# Mutating a minibinder against a CBS domain-containing protein

Target, a CBS domain-containing protein from Actinomycetota: MVLPDDPVRSVAAFDPLTATPHDTLRELCARMTEGGCGFLLVVKPGAPAAVVTERDIVRAIGEGAEIDDVWATDVMTREVLEISADAPISEAARLMMTAGVRHLVVRDDAADTDGAGEEAGDAEGEEAAGERVGVVSIRDILEPLLETVEAALARDS

Starting minibinder: KKKKKKKRKKKLKKIRKEFREMAEEYLDKMDEFEERKRRARKKKSHKGGDDDDDEEEIIERIKKRFKKFTEKLMEFFDKIFEILDPQ

Predicted structure:
Amino acid sequence: MVLPDDPVRSVAAFDPLTATPHDTLRELCARMTEGGCGFLLVVKPGAPAAVVTERDIVRAIGEGAEIDDVWATDVMTREVLEISADAPISEAARLMMTAGVRHLVVRDDAADTDGAGEEAGDAEGEEAAGERVGVVSIRDILEPLLETVEAALARDS
Amino acid sequence: KKKKKKKRKKKLKKIRKEFREMAEEYLDKMDEFEERKRRARKKKSHKGGDDDDDEEEIIERIKKRFKKFTEKLMEFFDKIFEILDPQ
């Protein structure tokens, strides 16, 4: 049961599937299909994260994009806002509505560094790899809240 | 009273339906506005200029046009909180 004051981490997907800026549309589609996921986080060292969705790919194909010649960087959404994993779900929803975006990148700055070789890191990208990153969509918030209302209805029966 | 329970359940079902309908309409309208923003940024990236100010203006227009949705969503959050009243 999800409440509006619960932290975003409770509805975010951490360790999202990723892509590089030069992955082709064909590669993006394959990764989404194999992973069962409708979005990919585009990661480039030293750059803000971006998102590619099934909608982005469908739109590009409808505009005549060739699936082997068009890259993630050509179709991705660059304006992806960030929010803390500790922020309330209601704040995430309001931020998305106010900014006119469908997704937020979730930054979990907890020091537990899930499974990575954290502070021991070799200089070659331990810190540059970023730490725990998630993604949350407006649907990831609205659907669980709706399920919470449905559960309350069942209990009131 | 059975009648009072049934009326409350009917009201909650209506709230659920309205919430679902509002959410779907919001997502449809967001698709339209995301596309508009993308087209505007594409043109300005080629030319440069005051892109930050224009983006804020686009966001303001979205906010104005969707003020009703934002208010409805906040009302639904309040209703969800009341139904689930943790206290």

Every structure and outcome here came from prediction, and none from an assay.

## Mutant 1

Lysine in place of Glu34, in the binder's first helix, was predicted to weaken binding. The glutamate had formed a salt bridge with target Arg102, whereas the mutant could not be placed reliably, perhaps because lysine repelled that arginine. The starting design remained the template, the best design so far and the basis for each comparison.

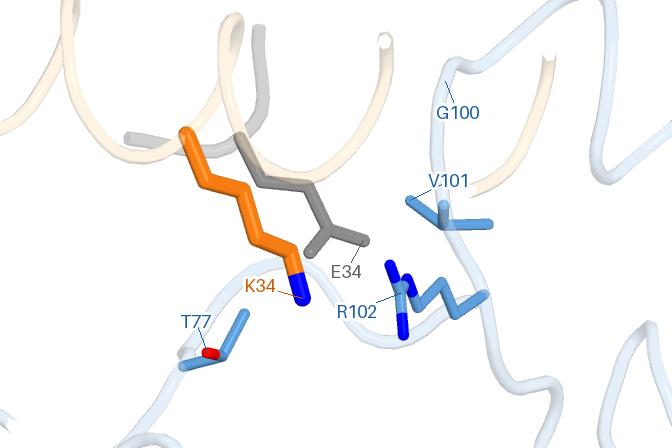
Lysine (orange) in place of Glu34 (gray), with target residues including Val101 and Arg102 in blue. The close-ups each come from a single predicted structure, whose polar contacts are dashed; the text follows the consensus of the predictions, so the two can differ.

## Mutant 2

Histidine in place of Phe77, in the second helix, gave a poorer predicted binder and was dropped. Phenylalanine had rested against target Pro4, Ser90, Ala93 and Leu145. No dependable binding arrangement emerged with histidine, whose polar ring probably suited this largely hydrophobic patch less well.

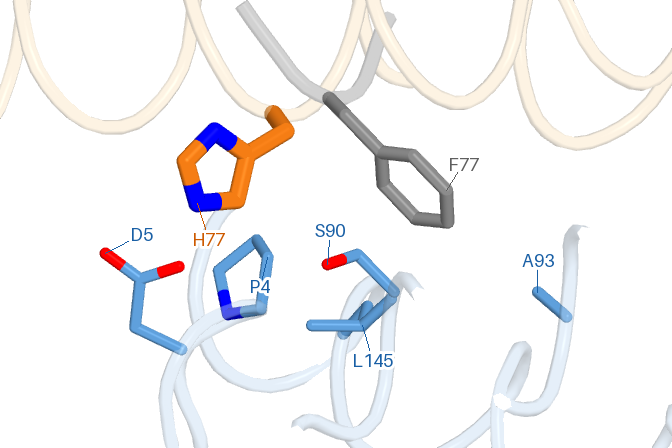
Histidine in place of Phe77, with target Pro4, Ser90, Ala93 and Leu145.

## Mutant 3

Arginine in place of Lys9, early in the first helix, was predicted to be helpful and entered the template. Lysine had only grazed target Leu153 and Ser157. Arginine settled against Ser157, plausibly through its longer reach.

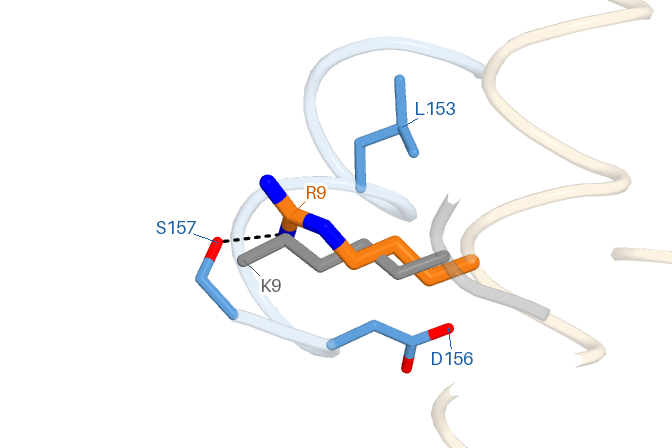
Arginine in place of Lys9, with target Leu153, Asp156 and Ser157.

## Mutant 4

Leucine in place of Met30 and arginine in place of Asp85 were together predicted to boost binding, and both were kept. In the first helix, leucine retained methionine's contacts with target Gly100 and Arg102, though not Val101. In the binder's tail, where aspartate had no lasting partner, arginine paired with target Asp5. Binder Lys42 also gained a salt bridge to target Glu63. Neither mutation could be credited alone.

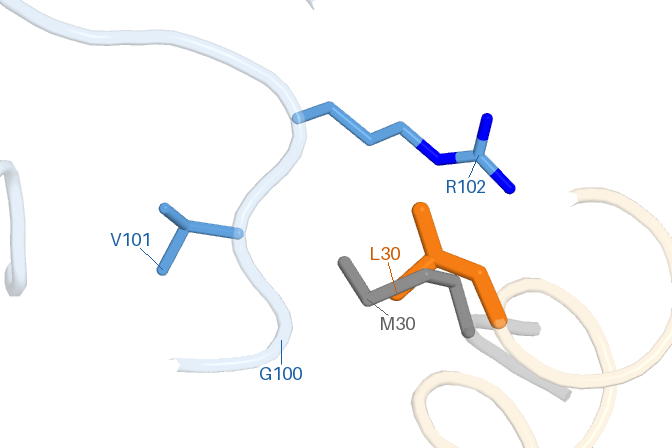
Leucine in place of Met30, with target Gly100, Val101 and Arg102.

## Mutant 5

Proline in place of Phe81, late in the second helix, was predicted to be harmful and was discarded. The ring's contacts with target Pro4, Ser90 and Leu145 vanished, and the binder shifted, its Phe77 taking over part of that patch. Both the lost ring and proline's tendency to break helices may have mattered.

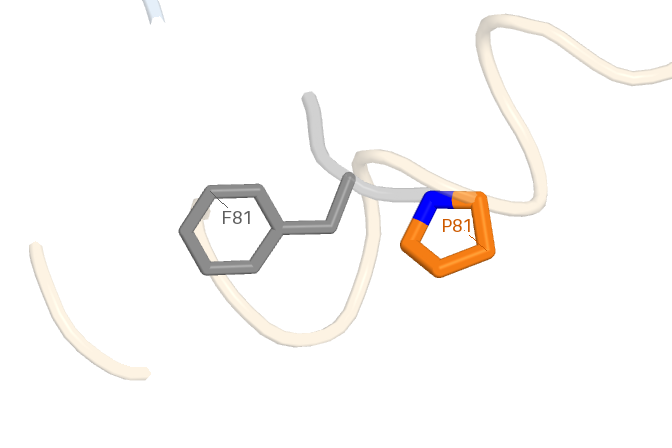
Proline in place of Phe81, with the old binder overlaid on the new pose and no target residue near enough to show.

## Mutant 6

Arginine in place of Lys13 and aspartate in place of Glu35, both in the first helix, left predicted binding about level, so the template stood. Position 13 loosened its contact with target Leu153, while the previously unengaged position 35 formed a salt bridge with target Arg55. These changes may have offset each other.

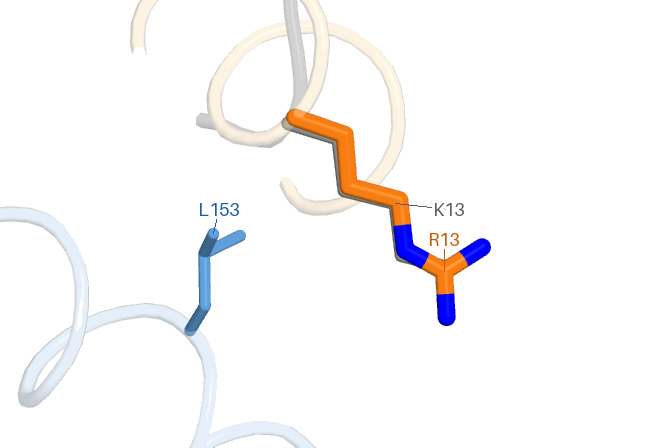
Arginine in place of Lys13, with target Leu153.

## Mutant 7

Valine in place of Phe33 and lysine in place of Glu34 were predicted to diminish binding sharply and were rejected. In the template, these first-helix neighbours had covered target Gly100 and paired with target Arg55 and Arg102, respectively. The mutant's placement was uncertain. Lys34 had already been unfavorable alone, and the smaller, helix-disfavoring valine may have added to the cost.

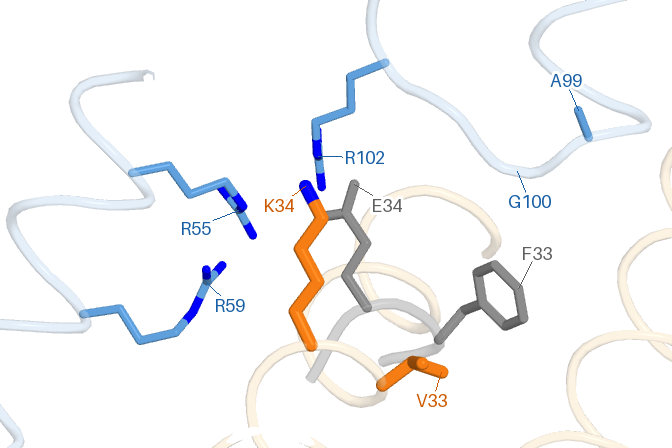
Valine in place of Phe33 and lysine in place of Glu34, overlaid on the template's pose, with target Arg55, Gly100 and Arg102.

## Mutant 8

Aspartate in place of Leu30 and tyrosine in place of Phe77, one in each helix, made a far poorer predicted binder, with no trustworthy pose. Leucine had lain against target Gly100 and Arg102, and phenylalanine against target Met97 and Leu142. Burying a charge or a hydroxyl could each have been costly. The template was retained.

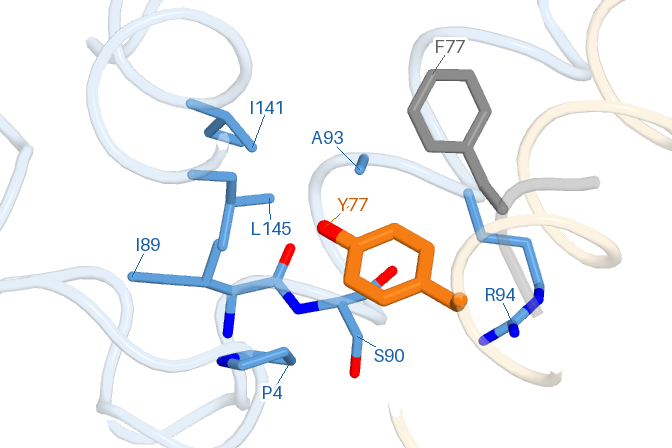
Tyrosine in place of Phe77, overlaid on the template's pose, with target Ser90, Ala93, Arg94 and Leu145.

## Mutant 9

Alanine in place of Phe19 and isoleucine in place of Met74 were predicted to weaken binding and were not kept. From the first helix, phenylalanine had covered target Leu142, Leu145 and Leu146, but alanine merely brushed Leu146. In the second helix, isoleucine kept target Met97 but lost Arg94. Uncovering the leucines seemed the likelier cause.

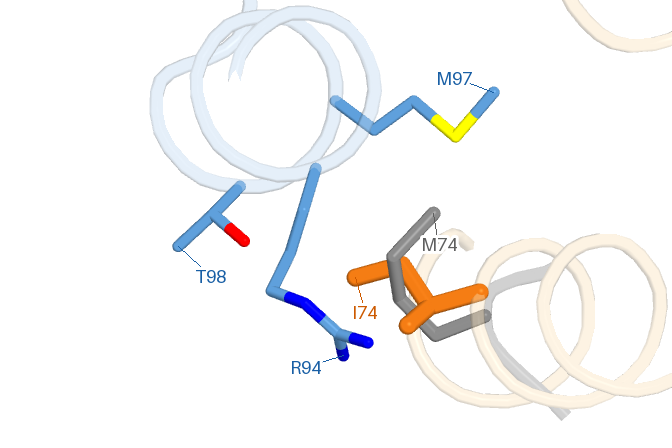
Isoleucine in place of Met74, with target Arg94, Met97 and Thr98.

## Mutant 10

Tyrosine in place of Arg8 and glycine in place of Asp31 were predicted to be very harmful and were abandoned. Both removed first-helix charges: Arg8 had paired with target Asp156, and Asp31 with target Arg55 and Arg102. No reliable complex was predicted. Besides removing a charge, glycine may have destabilized the helix.

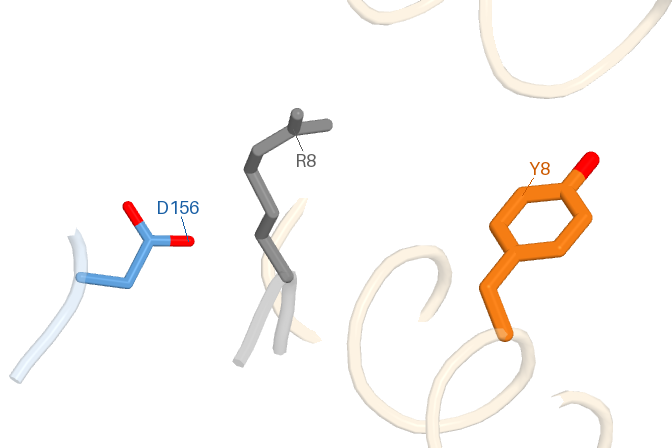
Tyrosine in place of Arg8, overlaid on the template's pose, with target Asp156.

## Mutant 11

Glutamine in place of Phe33 and asparagine in place of Arg85 were predicted to be harmless, and the template stayed. Glutamine scarcely reached target Gly100, and the tail lost its salt bridge to target Asp5. The binder shifted, and its Glu34 gained target Arg59 as a partner, possibly compensating. Neither original side chain appeared essential.

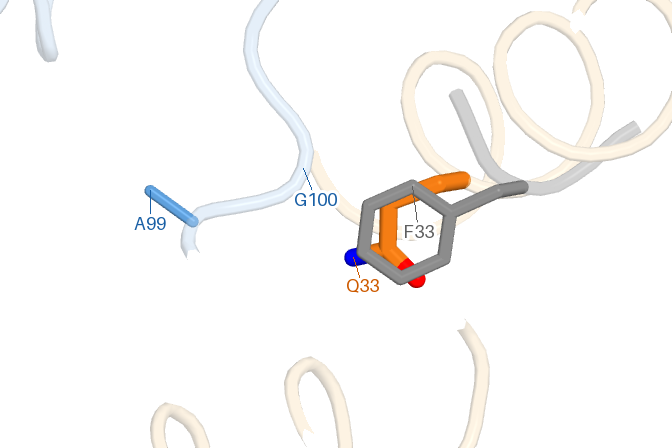
Glutamine in place of Phe33, with target Ala99 and Gly100.

## Mutant 12

With leucine in place of Ile80, in the second helix, the mutant was a better predicted binder and became the template. Isoleucine had made no consistent contact, and leucine only skimmed target Val149, which binder Ile15 stopped touching. The contacts hardly explained the gain, though leucine's greater preference for helices might have contributed.

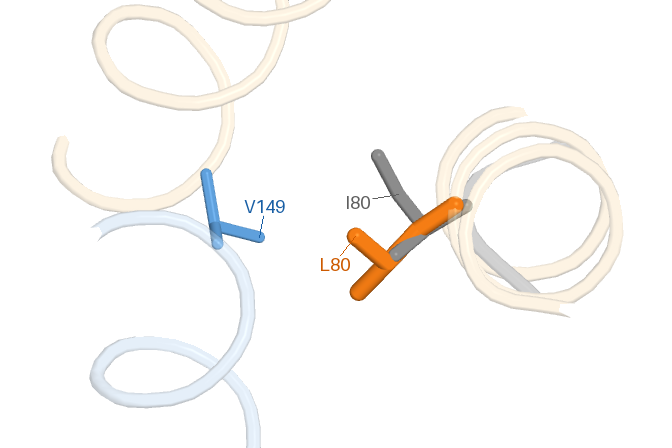
Leucine in place of Ile80, with target Val149.

## Mutant 13

Asparagine in place of Leu12 and leucine in place of Arg38, both in the first helix, were predicted to diminish binding greatly and were dropped. Position 12 kept target Leu153 but lost Ala152, while position 38 stayed against target Arg59, now without a like charge. Binder Phe19 also lost target Leu142. A polar amide on a hydrophobic surface was a plausible cause, though it was not tested alone.

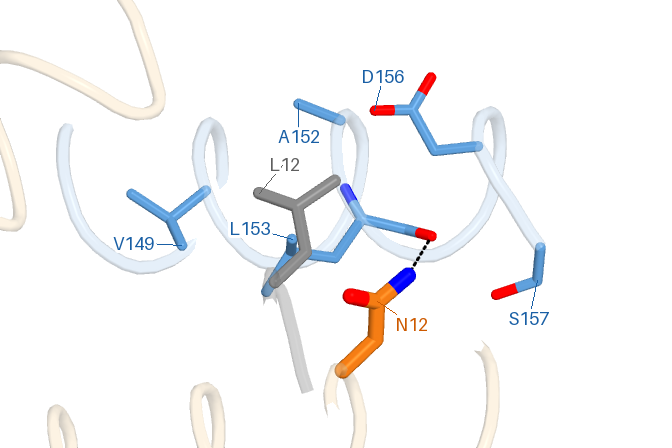
Asparagine in place of Leu12, with target Val149, Ala152 and Leu153.

## Mutant 14

Tyrosine in place of Phe33 and histidine in place of Arg38 made little difference to predicted binding and were not adopted. Tyrosine covered target Gly100 as phenylalanine had. Histidine stayed against target Arg59 and added a hydrogen bond to target Glu63, so apparently better charge matching brought no net benefit.

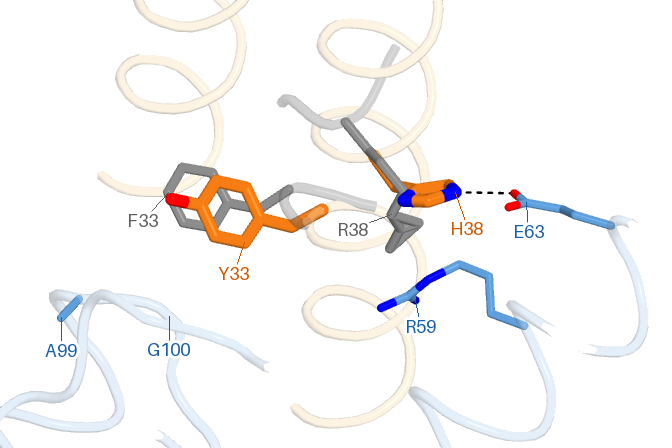
Tyrosine in place of Phe33 and histidine in place of Arg38, with target Arg59, Glu63 and Gly100.

## Mutant 15

Histidine in place of Arg38 and isoleucine in place of Met74 were predicted to be neutral, leaving the template unchanged. Histidine again hydrogen-bonded to target Glu63, while isoleucine kept target Met97 and traded Arg94 for Thr98. This tolerance of Ile74 suggested that Ala19 had been the liability in mutant 9.

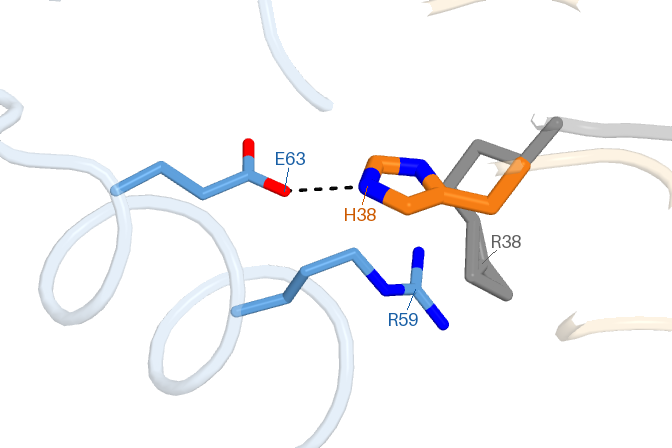
Histidine in place of Arg38, with target Arg59 and Glu63.

## Mutant 16

Phenylalanine in place of Leu27 and methionine in place of Phe77 were predicted to strengthen binding, and both joined the template. In the first helix, leucine had made only glancing contact with target Arg102 and Ile138, whereas the new ring lay against Ile138 and Leu142. Methionine gave up target Leu142 but kept Met97. The pair may have shared out this hydrophobic surface more effectively.

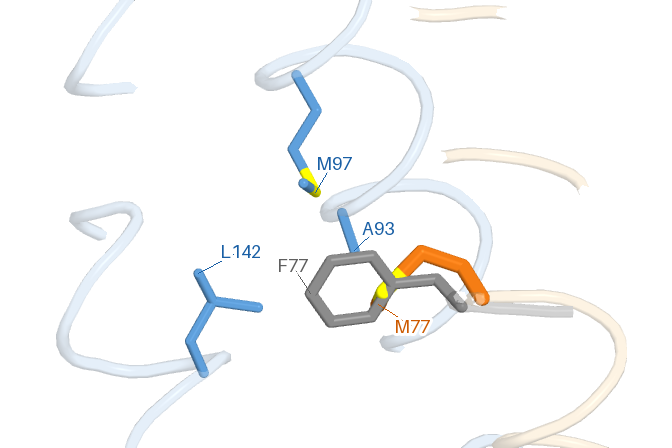
Methionine in place of Phe77, with target Ala93, Met97 and Leu142.

## Mutant 17

Leucine in place of Lys13 and histidine in place of Lys63 yielded a much poorer predicted binder, which was set aside. Leucine preserved the contact with target Leu153, but histidine, in the second helix, lost lysine's salt bridge to target Glu79. Binder Phe81 also slipped from target Pro4 to Asp5. The broken bridge was a likely but unproven contributor.

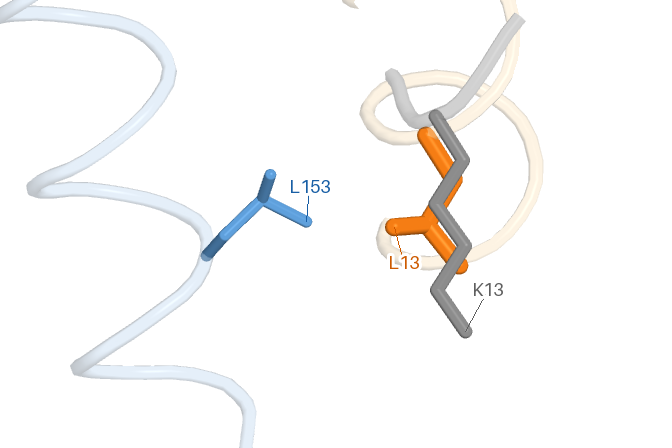
Leucine in place of Lys13, with target Leu153.

## Mutant 18

Glutamate in place of Arg16 and glutamine in place of Glu18, both in the first helix, were predicted to be harmless but were not kept. Position 16 still touched target Leu153, although its salt bridge with target Glu150 became a like-charge encounter. Position 18 had no regular partner either way. That bridge was apparently dispensable.

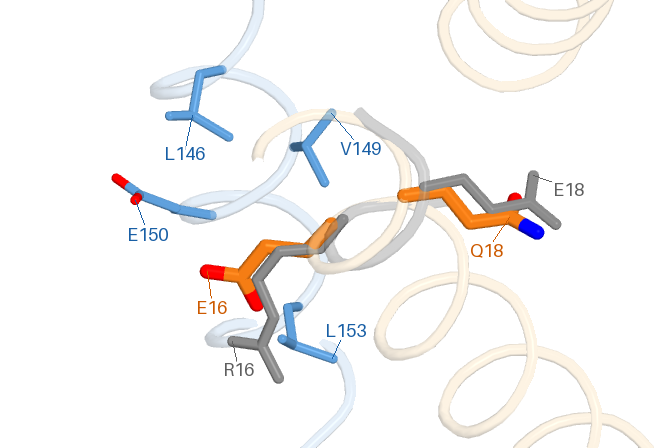
Glutamate in place of Arg16 and glutamine in place of Glu18, with target Leu146, Glu150 and Leu153.

## The final template

Mutant 16 was the best design overall, a far better predicted binder than the start, with a confidently modelled interface. It carried Arg9, Phe27, Leu30, Met77, Leu80 and Arg85.

Final sequence: KKKKKKKRRKKLKKIRKEFREMAEEYFDKLDEFEERKRRARKKKSHKGGDDDDDEEEIIERIKKRFKKFTEKLMEFMDKLFEILRPQ

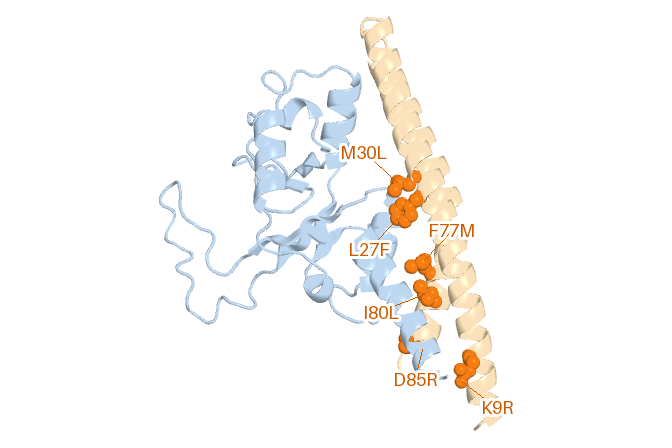
The final complex, with the target pale blue, the binder pale orange and side chains that differ from the start as orange spheres.

## What this target wants

The predictions favored hydrophobic side chains along the target's nonpolar surface: binder Leu12 on target Ala152 and Leu153, Phe19 and Phe27 around target Leu142, Leu30 on target Gly100, Met77 on target Met97, and Phe81 on target Pro4 and Ser90. Arginine at binder position 9 and leucine at 80 each helped alone.

They also favored acidic residues at binder positions 31 and 34, facing target Arg55 and Arg102, and probably lysine at 63, facing target Glu79. Binder positions 16, 33, 38, 74 and 85 tolerated at least some substitutions.

The clearest things to avoid were lysine at binder position 34, histidine at 77 and proline at 81. Evidence from paired mutations also argued, less firmly, against polar residues at 12 or 30, alanine at 19 and glycine at 31.